A cysteine sits on a short loop of the target, an archaeal Roadblock/LC7 domain-containing protein, with a leucine just before it and two glycines just after. Nearby strands carry methionines, aromatic rings and charged groups. What should a 92-residue helical minibinder offer such a surface?

The target sequence: MKFTTARLCGGKALMAISSDELSIDTEAAARYMESQGCAVTQADDMMAVFQWNGMEVTLYRQGKVMFFPLEDKALCIRYATEMLESLEHALP

The starting binder: SAEPKLSLIFSYIEEADDIKAEGNELAEANPEKKLGIDLGVIKQLEKLLPKVIKTVEEIVKEFPNDSKSIDFAFGYLGFFLTRLQRFKDRVN

Predicted structure:
């Protein structure tokens, strides 16, 4: 899985953008993250927002993942890869 | 149904992400103008806010018994407002 990154919020947030066409069940992802002990603040069929690894994560249906606060592009790609791989294995 | 209007609100959220990313790129290329660029981003985001509010009002008026869609619409408005305020706080 390949990603590009974009900086947002004056450089305090990073979004990882998958080159693949993804369709994530964001409601199922939110339930899974909650089962793993993450606080979920929003979940619908277009996005999920939850706390993970000391960051606010916004997961969009298309596979865009925003991390706040995060400024390290290499970490952004690693975290997005680990998260999306975990969801792929955990979700039906 | 309210679904086209909910999708429209989500498209405003995506536009806000793009505006913030483009503004960040411009500020990185022109560090001496960063404050002016960031204030311009706020102005652009503030121009989107009335469009979000209007669409939420239309959902409430046109689909008063669709409580799920109304909840999603207010959720999107809250998400937009929280992210706008977060950006403003970072500029100040």
């Amino acid at each position: 899985m390949k990603f590009t990154t974009a900086r947002l919020c004056g450089g305090k947030a990073l979004m990882a953008i998958s080159s693949d066409e993804l369709s994530i069940d964001t409601e199922a992802a939110a339930r899974y993250m909650e089962s793993q002990g993450c606080a979920v603040t929003q979940a619908d069929d277009m996005m999920a927002v939850f706390q993970w690894n000391g960051m606010e994560v916004t997961l969009y249906r298309q596979g865009k993942v925003m991390f706040f606060p995060l400024e390290d592009k290499a970490l952004c790609i690693r975290y997005a890869t680990e998260m999306l791989e975990s969801l792929e294995h955990a979700l039906p | 149904s309210a679904e086209p209007k909910l999708s429209l609100i989500f498209s405003y959220i995506e536009e806000a992400d793009d505006i913030k990313a483009e503004g960040n790129e411009l500020a990185e290329a022109n560090p001496e103008k960063k404050l002016g660029i960031d204030l311009g981003v706020i102005k652009q985001l503030e121009k989107l806010l009335p469009k979000v509010i209007k669409t939420v009002e239309e959902i409430v008026k046109e689909f008063p018994n669709d409580s799920k869609s109304i909840d999603f619409a207010f959720g999107y408005l809250g998400f937009f407002l929280t992210r706008l305020q977060r950006f403003k706080d970072r500029v100040n």

All structures and binding outcomes here come from computational prediction, and none is measured. Each round makes substitutions in the best binder so far, called the parent, and compares the variant with it.

## Round 1: F79→S

Suppose we say that F79→S, in the binder's third helix, impairs recognition of the target. True?

True, recognition is predicted to suffer. Serine gives up a large hydrophobic ring, which may cost useful packing, but neither design has a reliable placement on the target to show it. The starting binder remains the parent.

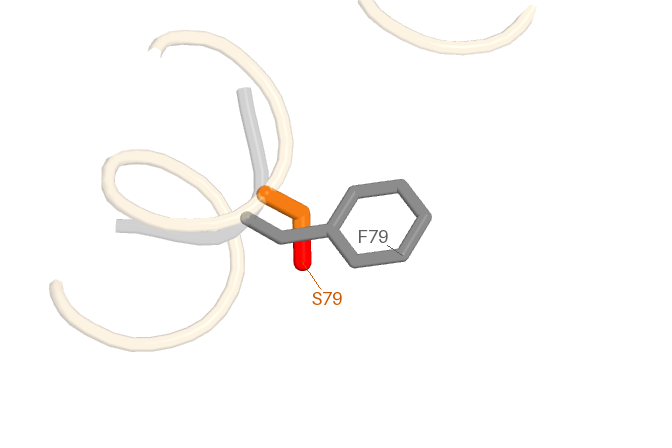
F79→S, with the old binder laid onto the new pose, the old side chain gray and the new one orange; target residues, blue in other close-ups, are too distant to draw. Here and below, any dashes link polar atoms that lie close in one sampled model; some don't hold up in repeat predictions, and the text doesn't count them.

## Round 2: E57→Q and F63→Y

Here is a claim: E57→Q in the second helix, with F63→Y in a loop, makes a better binder. Do you agree?

You should disagree; predicted binding is worse. One substitution removes a charge and the other adds a hydroxyl, but with both complexes uncertain, no contact explains the result. We keep neither.

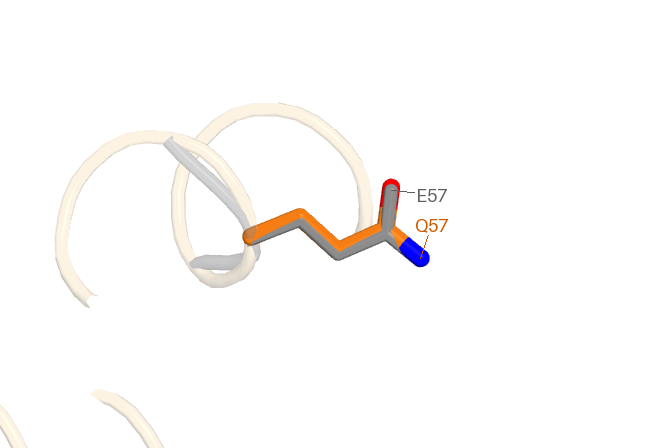
E57→Q, with the old binder laid onto the new pose and no target residue near enough to draw.

## Round 3: E14→L and A21→T

Would E14→L and A21→T, both in the first helix, make binding weaker or stronger?

Weaker, the prediction says. Leucine replaces an acid with a greasy side chain, and threonine suits a helix less well than alanine. Either could matter, but the binder's position remains unresolved, and the parent stays.

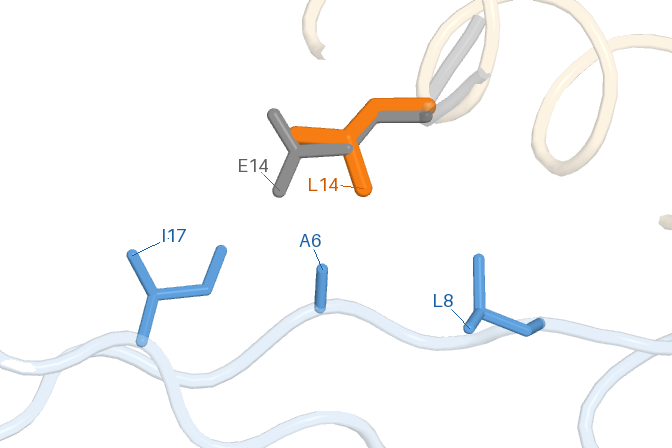
E14→L near target A6, L8 and I17, with the old binder laid onto the new pose.

## Round 4: K20→R and R86→A

Help me check this one: with K20→R in the first helix and R86→A in the third, do we have a better binder?

No, it is modelled as a poorer one. The first substitution preserves a positive charge, while the second removes one along with most of the side chain. Without a trustworthy complex we cannot divide the blame, and both are dropped.

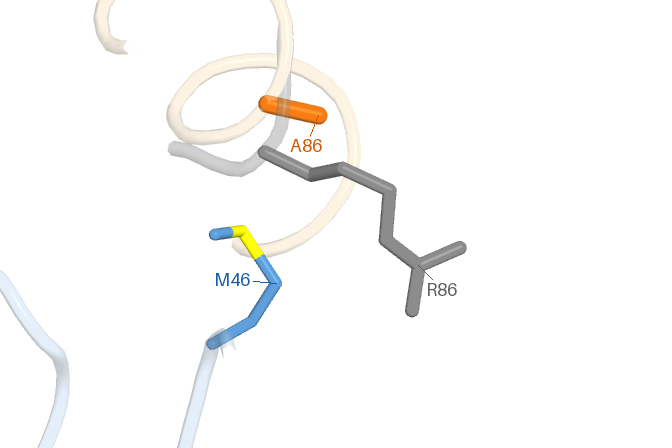
R86→A near target M46, with the old binder laid onto the new pose.

## Round 5: S7→L and N24→Q

S7→L and N24→Q, together in the first helix, would impair recognition. Is that true?

It is; computed recognition declines. Leucine adds hydrophobic bulk and glutamine extends an amide by one carbon, but we cannot reliably say what either meets on the target. The parent is unchanged.

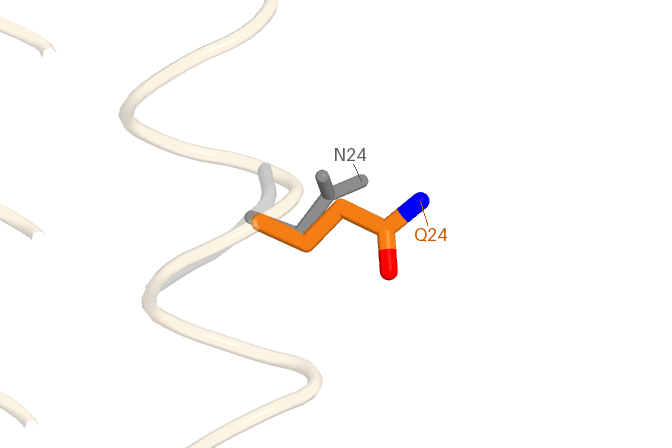
N24→Q, with the old binder laid onto the new pose and no target residue within drawing range.

## Round 6: F10→R and R83→K

Someone claims that F10→R in the first helix and R83→K in the third improve on the parent. Agree or disagree?

Disagree; the variant is expected to bind worse. Exchanging an aromatic ring for a charge is more drastic than exchanging two basic residues, though the docking is too uncertain to assign a cause. Neither goes forward.

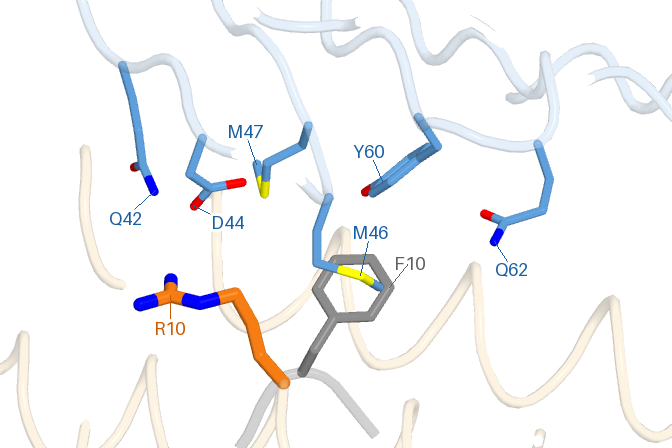
F10→R with target Q42, D44, M46, M47, Y60 and Q62.

## Round 7: A21→I and R90→A

Take A21→I in the first helix and R90→A near the end of the third. Weaker binding, or stronger?

Far stronger, by prediction, and the binder now has a well-defined position. Its I21 rests against target A6 and L8, while its A90 just grazes target G10.

Isoleucine plausibly fills a hydrophobic space that alanine cannot, and removing arginine may make room beside the target's glycine loop. Neither is tested alone, so neither gets sole credit. Both enter the new parent.

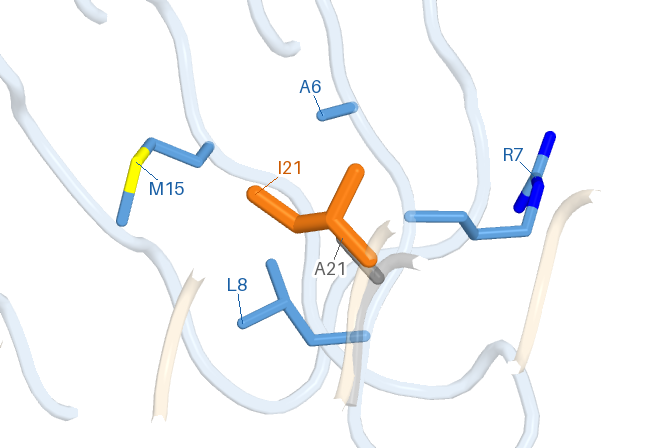
A21→I with target A6, R7, L8 and M15.

## Round 8: F10→I and E14→D

Can you tell me whether F10→I and E14→D, a turn apart on the first helix, give a better binder?

No, they give a far poorer one in the prediction. Binder F10 lies against target M46, M47 and Y60, whereas isoleucine reaches only M46. Binder D14 keeps the salt bridge that E14 makes with target K64 but loses the hydrogen bond to target Q62. The shorter side chains probably cover this patch less well, and we discard them.

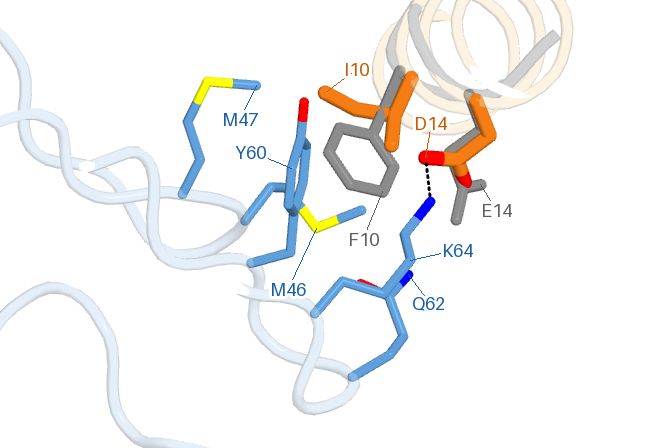
F10→I and E14→D with target M46, M47, Y60, Q62 and K64.

## Round 9: A90→T

Consider the statement that A90→T, in the third helix, impairs recognition. True?

Not true; predicted recognition improves. Alanine brushes target G10, and threonine brushes target C9 instead. A slightly larger, polar side chain may suit the edge of this loop, but such faint contacts explain little. T90 joins the parent.

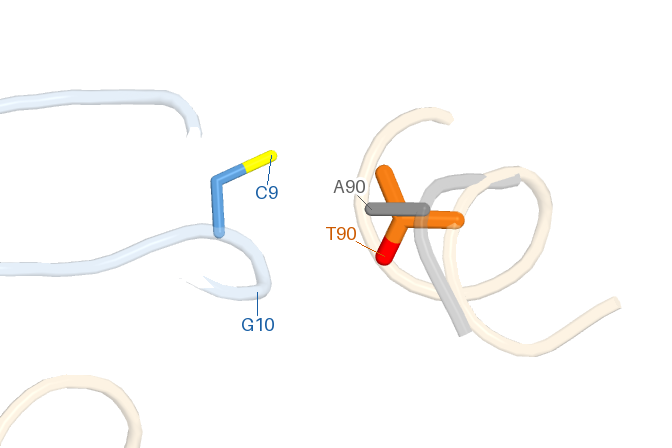
A90→T with target C9 and G10.

## Round 10: F10→R and R86→L

The claim now is that F10→R, paired with R86→L, beats the parent. Would you agree?

Better to disagree; modelled binding is much worse. Binder R10 forms a salt bridge with target D45 and still meets M46, but gives up the ring's contacts with target M47, Y60 and Q62. Binder L86 retains target F68 while losing target C9 and the salt bridge to E56.

Other contacts shift too: binder Y76 moves its hydrogen bond from target D44 to D45, and binder E14 lets go of target Q62. The new charge pair apparently cannot repay the combined losses, so the parent stands.

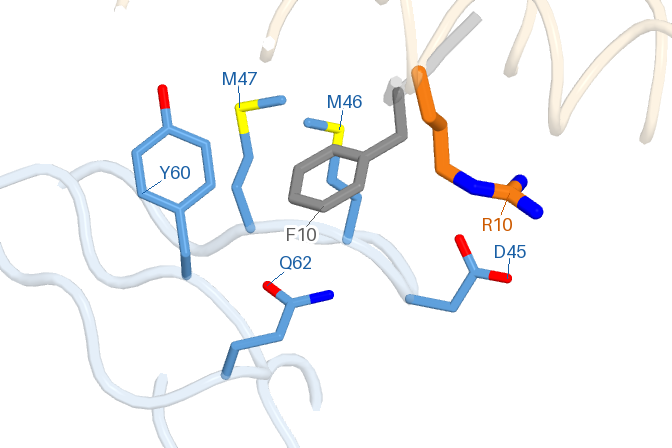
F10→R with target D45, M46, M47, Y60 and Q62.

## Round 11: K20→R and I21→Q

Would the first-helix neighbours K20→R and I21→Q weaken binding or strengthen it?

Weaken it greatly, according to the prediction. Binder K20 and I21 both lean on target L8. Arginine only skims target R7 and L8, and glutamine keeps target A6 alone. Binder D17 also parts from target M15. A polar amide is probably a poor partner for the target's leucine, although the arginine may share the blame. We keep the parent.

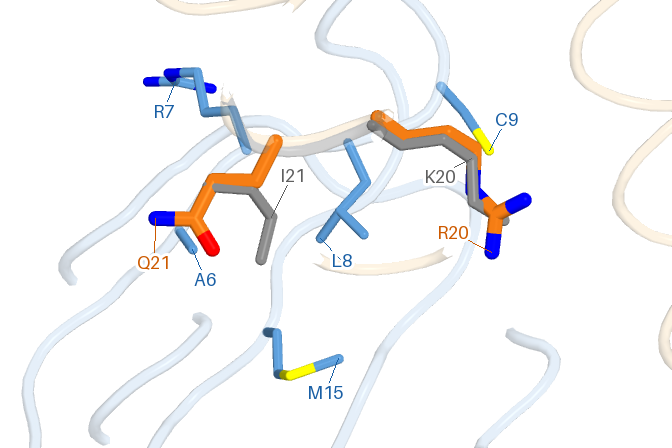
I21→Q and K20→R with target A6, R7, L8, C9 and M15.

## Round 12: R83→K and R86→I

Check another with me: is the version carrying R83→K and R86→I, both in the third helix, a better binder?

No, it is predicted to be poorer. Binder K83 preserves a salt bridge to target E56 but loses the hydrogen bond to target T58. Binder I86 still meets target F68, without arginine's contact with target C9 or its bridge to E56.

Every replacement of binder R86 has accompanied a decline, suggesting that its reach and charge matter, though it never changes alone. Both arginines stay for this round.

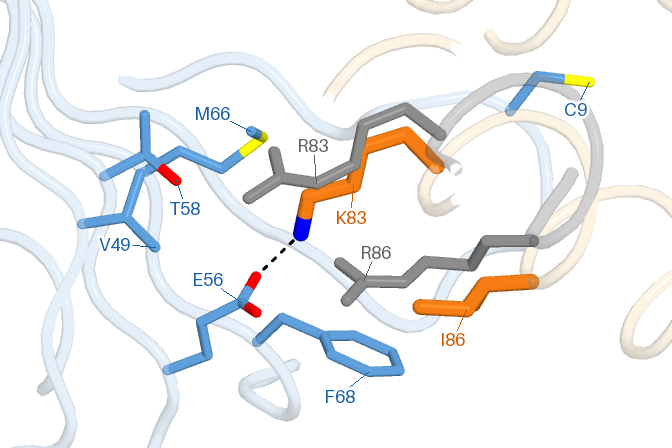
R83→K and R86→I with target C9, V49, E56, T58, M66 and F68.

## Round 13: F10→V and F87→L

F10→V in the first helix and F87→L in the third would impair recognition. True or not?

True, as computed. Binder V10 holds target M46 and M47 but falls short of Y60 and Q62, while L87 touches target C9 as phenylalanine does. Elsewhere, binder E14 gains packing with target Y60, among other additions, and binder F79 leaves target T58. The missing ring at position 10 is the likelier culprit, but the pairing leaves that open. Neither is kept.

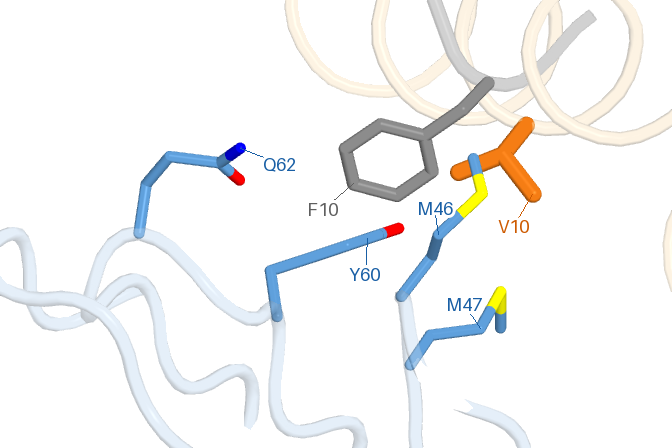
F10→V with target M46, M47, Y60 and Q62.

## Round 14: F72→R and F87→I

I claim that F72→R and F87→I, toward opposite ends of the third helix, make a better binder. Agree or disagree?

Agree; it is expected to bind better. Binder F72 presents a neutral ring to target D44. Arginine keeps that packing and adds salt bridges to target D44 and D45, a natural match for an acidic patch. Binder position 87 shifts from target C9 to G10.

Some contacts lapse, including the hydrogen bond from binder R83 to target T58. The charge pairing may outweigh those losses, but isoleucine could contribute too. Both pass into the parent.

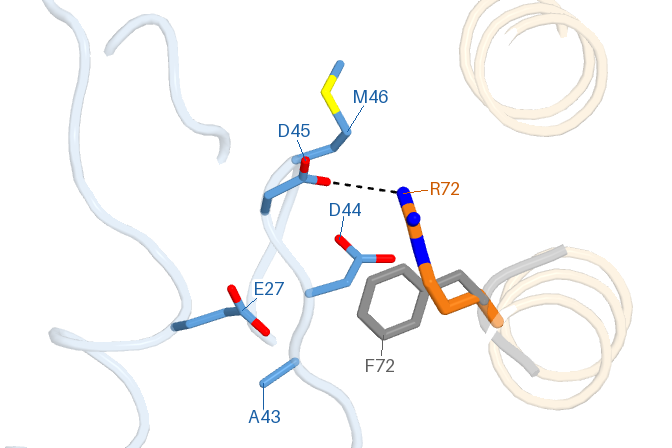
F72→R with target E27, A43, D44, D45 and M46.

## Round 15: G75→N and R83→Q

With G75→N and R83→Q in the third helix, would binding be weaker or stronger?

Stronger is the prediction. Binder N75 lies against target Q42, replacing glycine's backbone hydrogen bond to it. Binder Q83 gives up the salt bridge to target E56 and makes only glancing contact with target E56 and M66. Binder E14 also loses its hydrogen bond to target Q62.

These contacts hardly explain a gain. Replacing flexible glycine might steady the helix, but that is an inference, and we carry both substitutions forward.

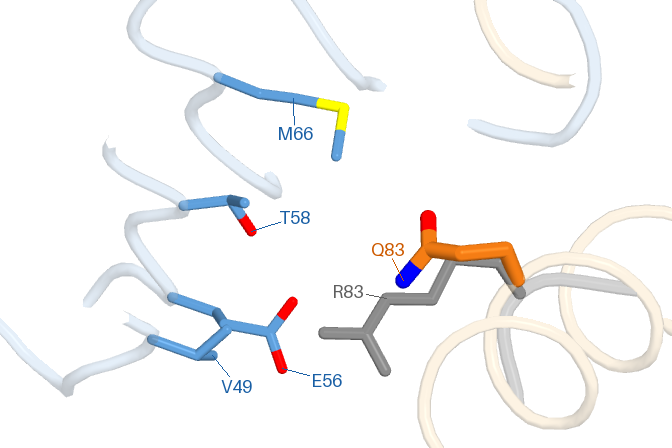
R83→Q with target V49, E56, T58 and M66.

## Round 16: D38→I and Y76→K

I would welcome your judgment here: do D38→I in the second helix and Y76→K in the third give a better binder?

No, variant and parent are predicted to be on par. Binder position 38 touches target C9 either way. Binder K76 replaces tyrosine's hydrogen bond to target D44 with a salt bridge and still meets target M47. Elsewhere, binder E14 regains its bond to target Q62, while binder V41 loses target C9. The exchanges may simply balance, and the parent stays.

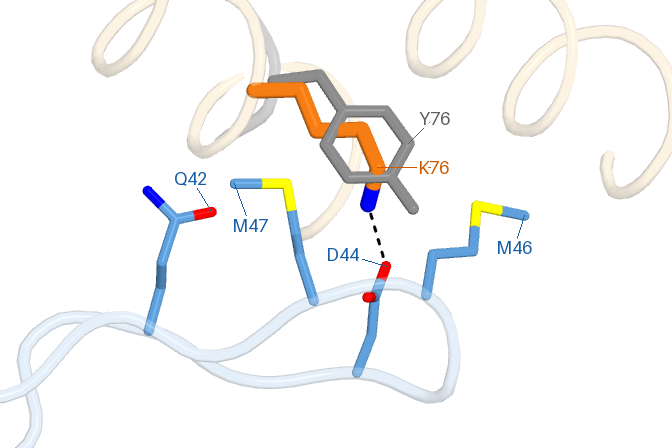
Y76→K with target Q42, D44, M46 and M47.

## Round 17: L49→R

Suppose L49→R, in the second helix, is said to impair recognition. True?

True, and the predicted loss is large. Binder L49 has no consistent contact with the target, yet with arginine there the complex loses its well-defined arrangement. The leucine may help hold the helices together, in which case a charge would disturb the core that supports the interface. We retain L49.

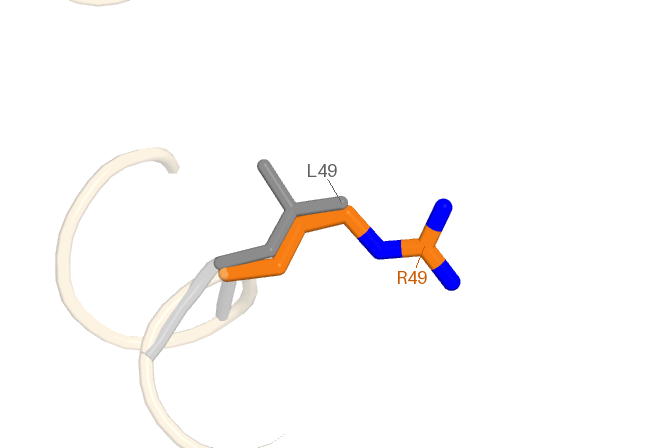
L49→R, with the variant laid onto the parent's pose and no target residue close enough to draw.

## What does this target want?

The best design is the parent from round 15, carrying A21→I, F72→R, G75→N, R83→Q, F87→I and R90→T. It is predicted to bind far better than the start, with a confidently modelled interface.

Its sequence: SAEPKLSLIFSYIEEADDIKIEGNELAEANPEKKLGIDLGVIKQLEKLLPKVIKTVEEIVKEFPNDSKSIDRAFNYLGFFLTQLQRIKDTVN

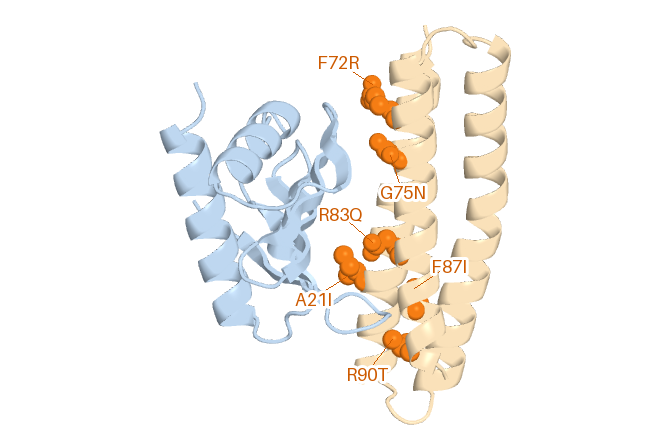
The whole final complex, with the target pale blue, the binder pale orange and side chains that differ from the start as orange spheres.

On the binder's first helix, the predictions favor an aromatic ring at position 10, spanning target M46, M47 and Y60, and a branched hydrophobic side chain at 21 against target A6 and L8. Polar contacts accompany them: binder D17 hydrogen-bonds to target Y60, and binder E28 pairs with target R7.

On the third helix, they favor arginine at 72 for target D44 and D45, and at 86 for target E56 and F68. Between these, binder N75 meets target Q42, binder F79 covers target M47, V49 and T58, and position 76 seems to accept tyrosine or lysine. Position 83 does not appear to need a charge. Binder K20, N24, D38, V41 and I87 gather around target C9, and threonine is preferred to alanine at binder position 90 beside that loop.

Since most substitutions come in pairs, individual preferences remain inferences. Still, the predictions argue against shrinking or charging binder F10, making I21 or F79 polar, stripping the charge from R86, or putting one at L49, even though that leucine holds no steady contact with the target.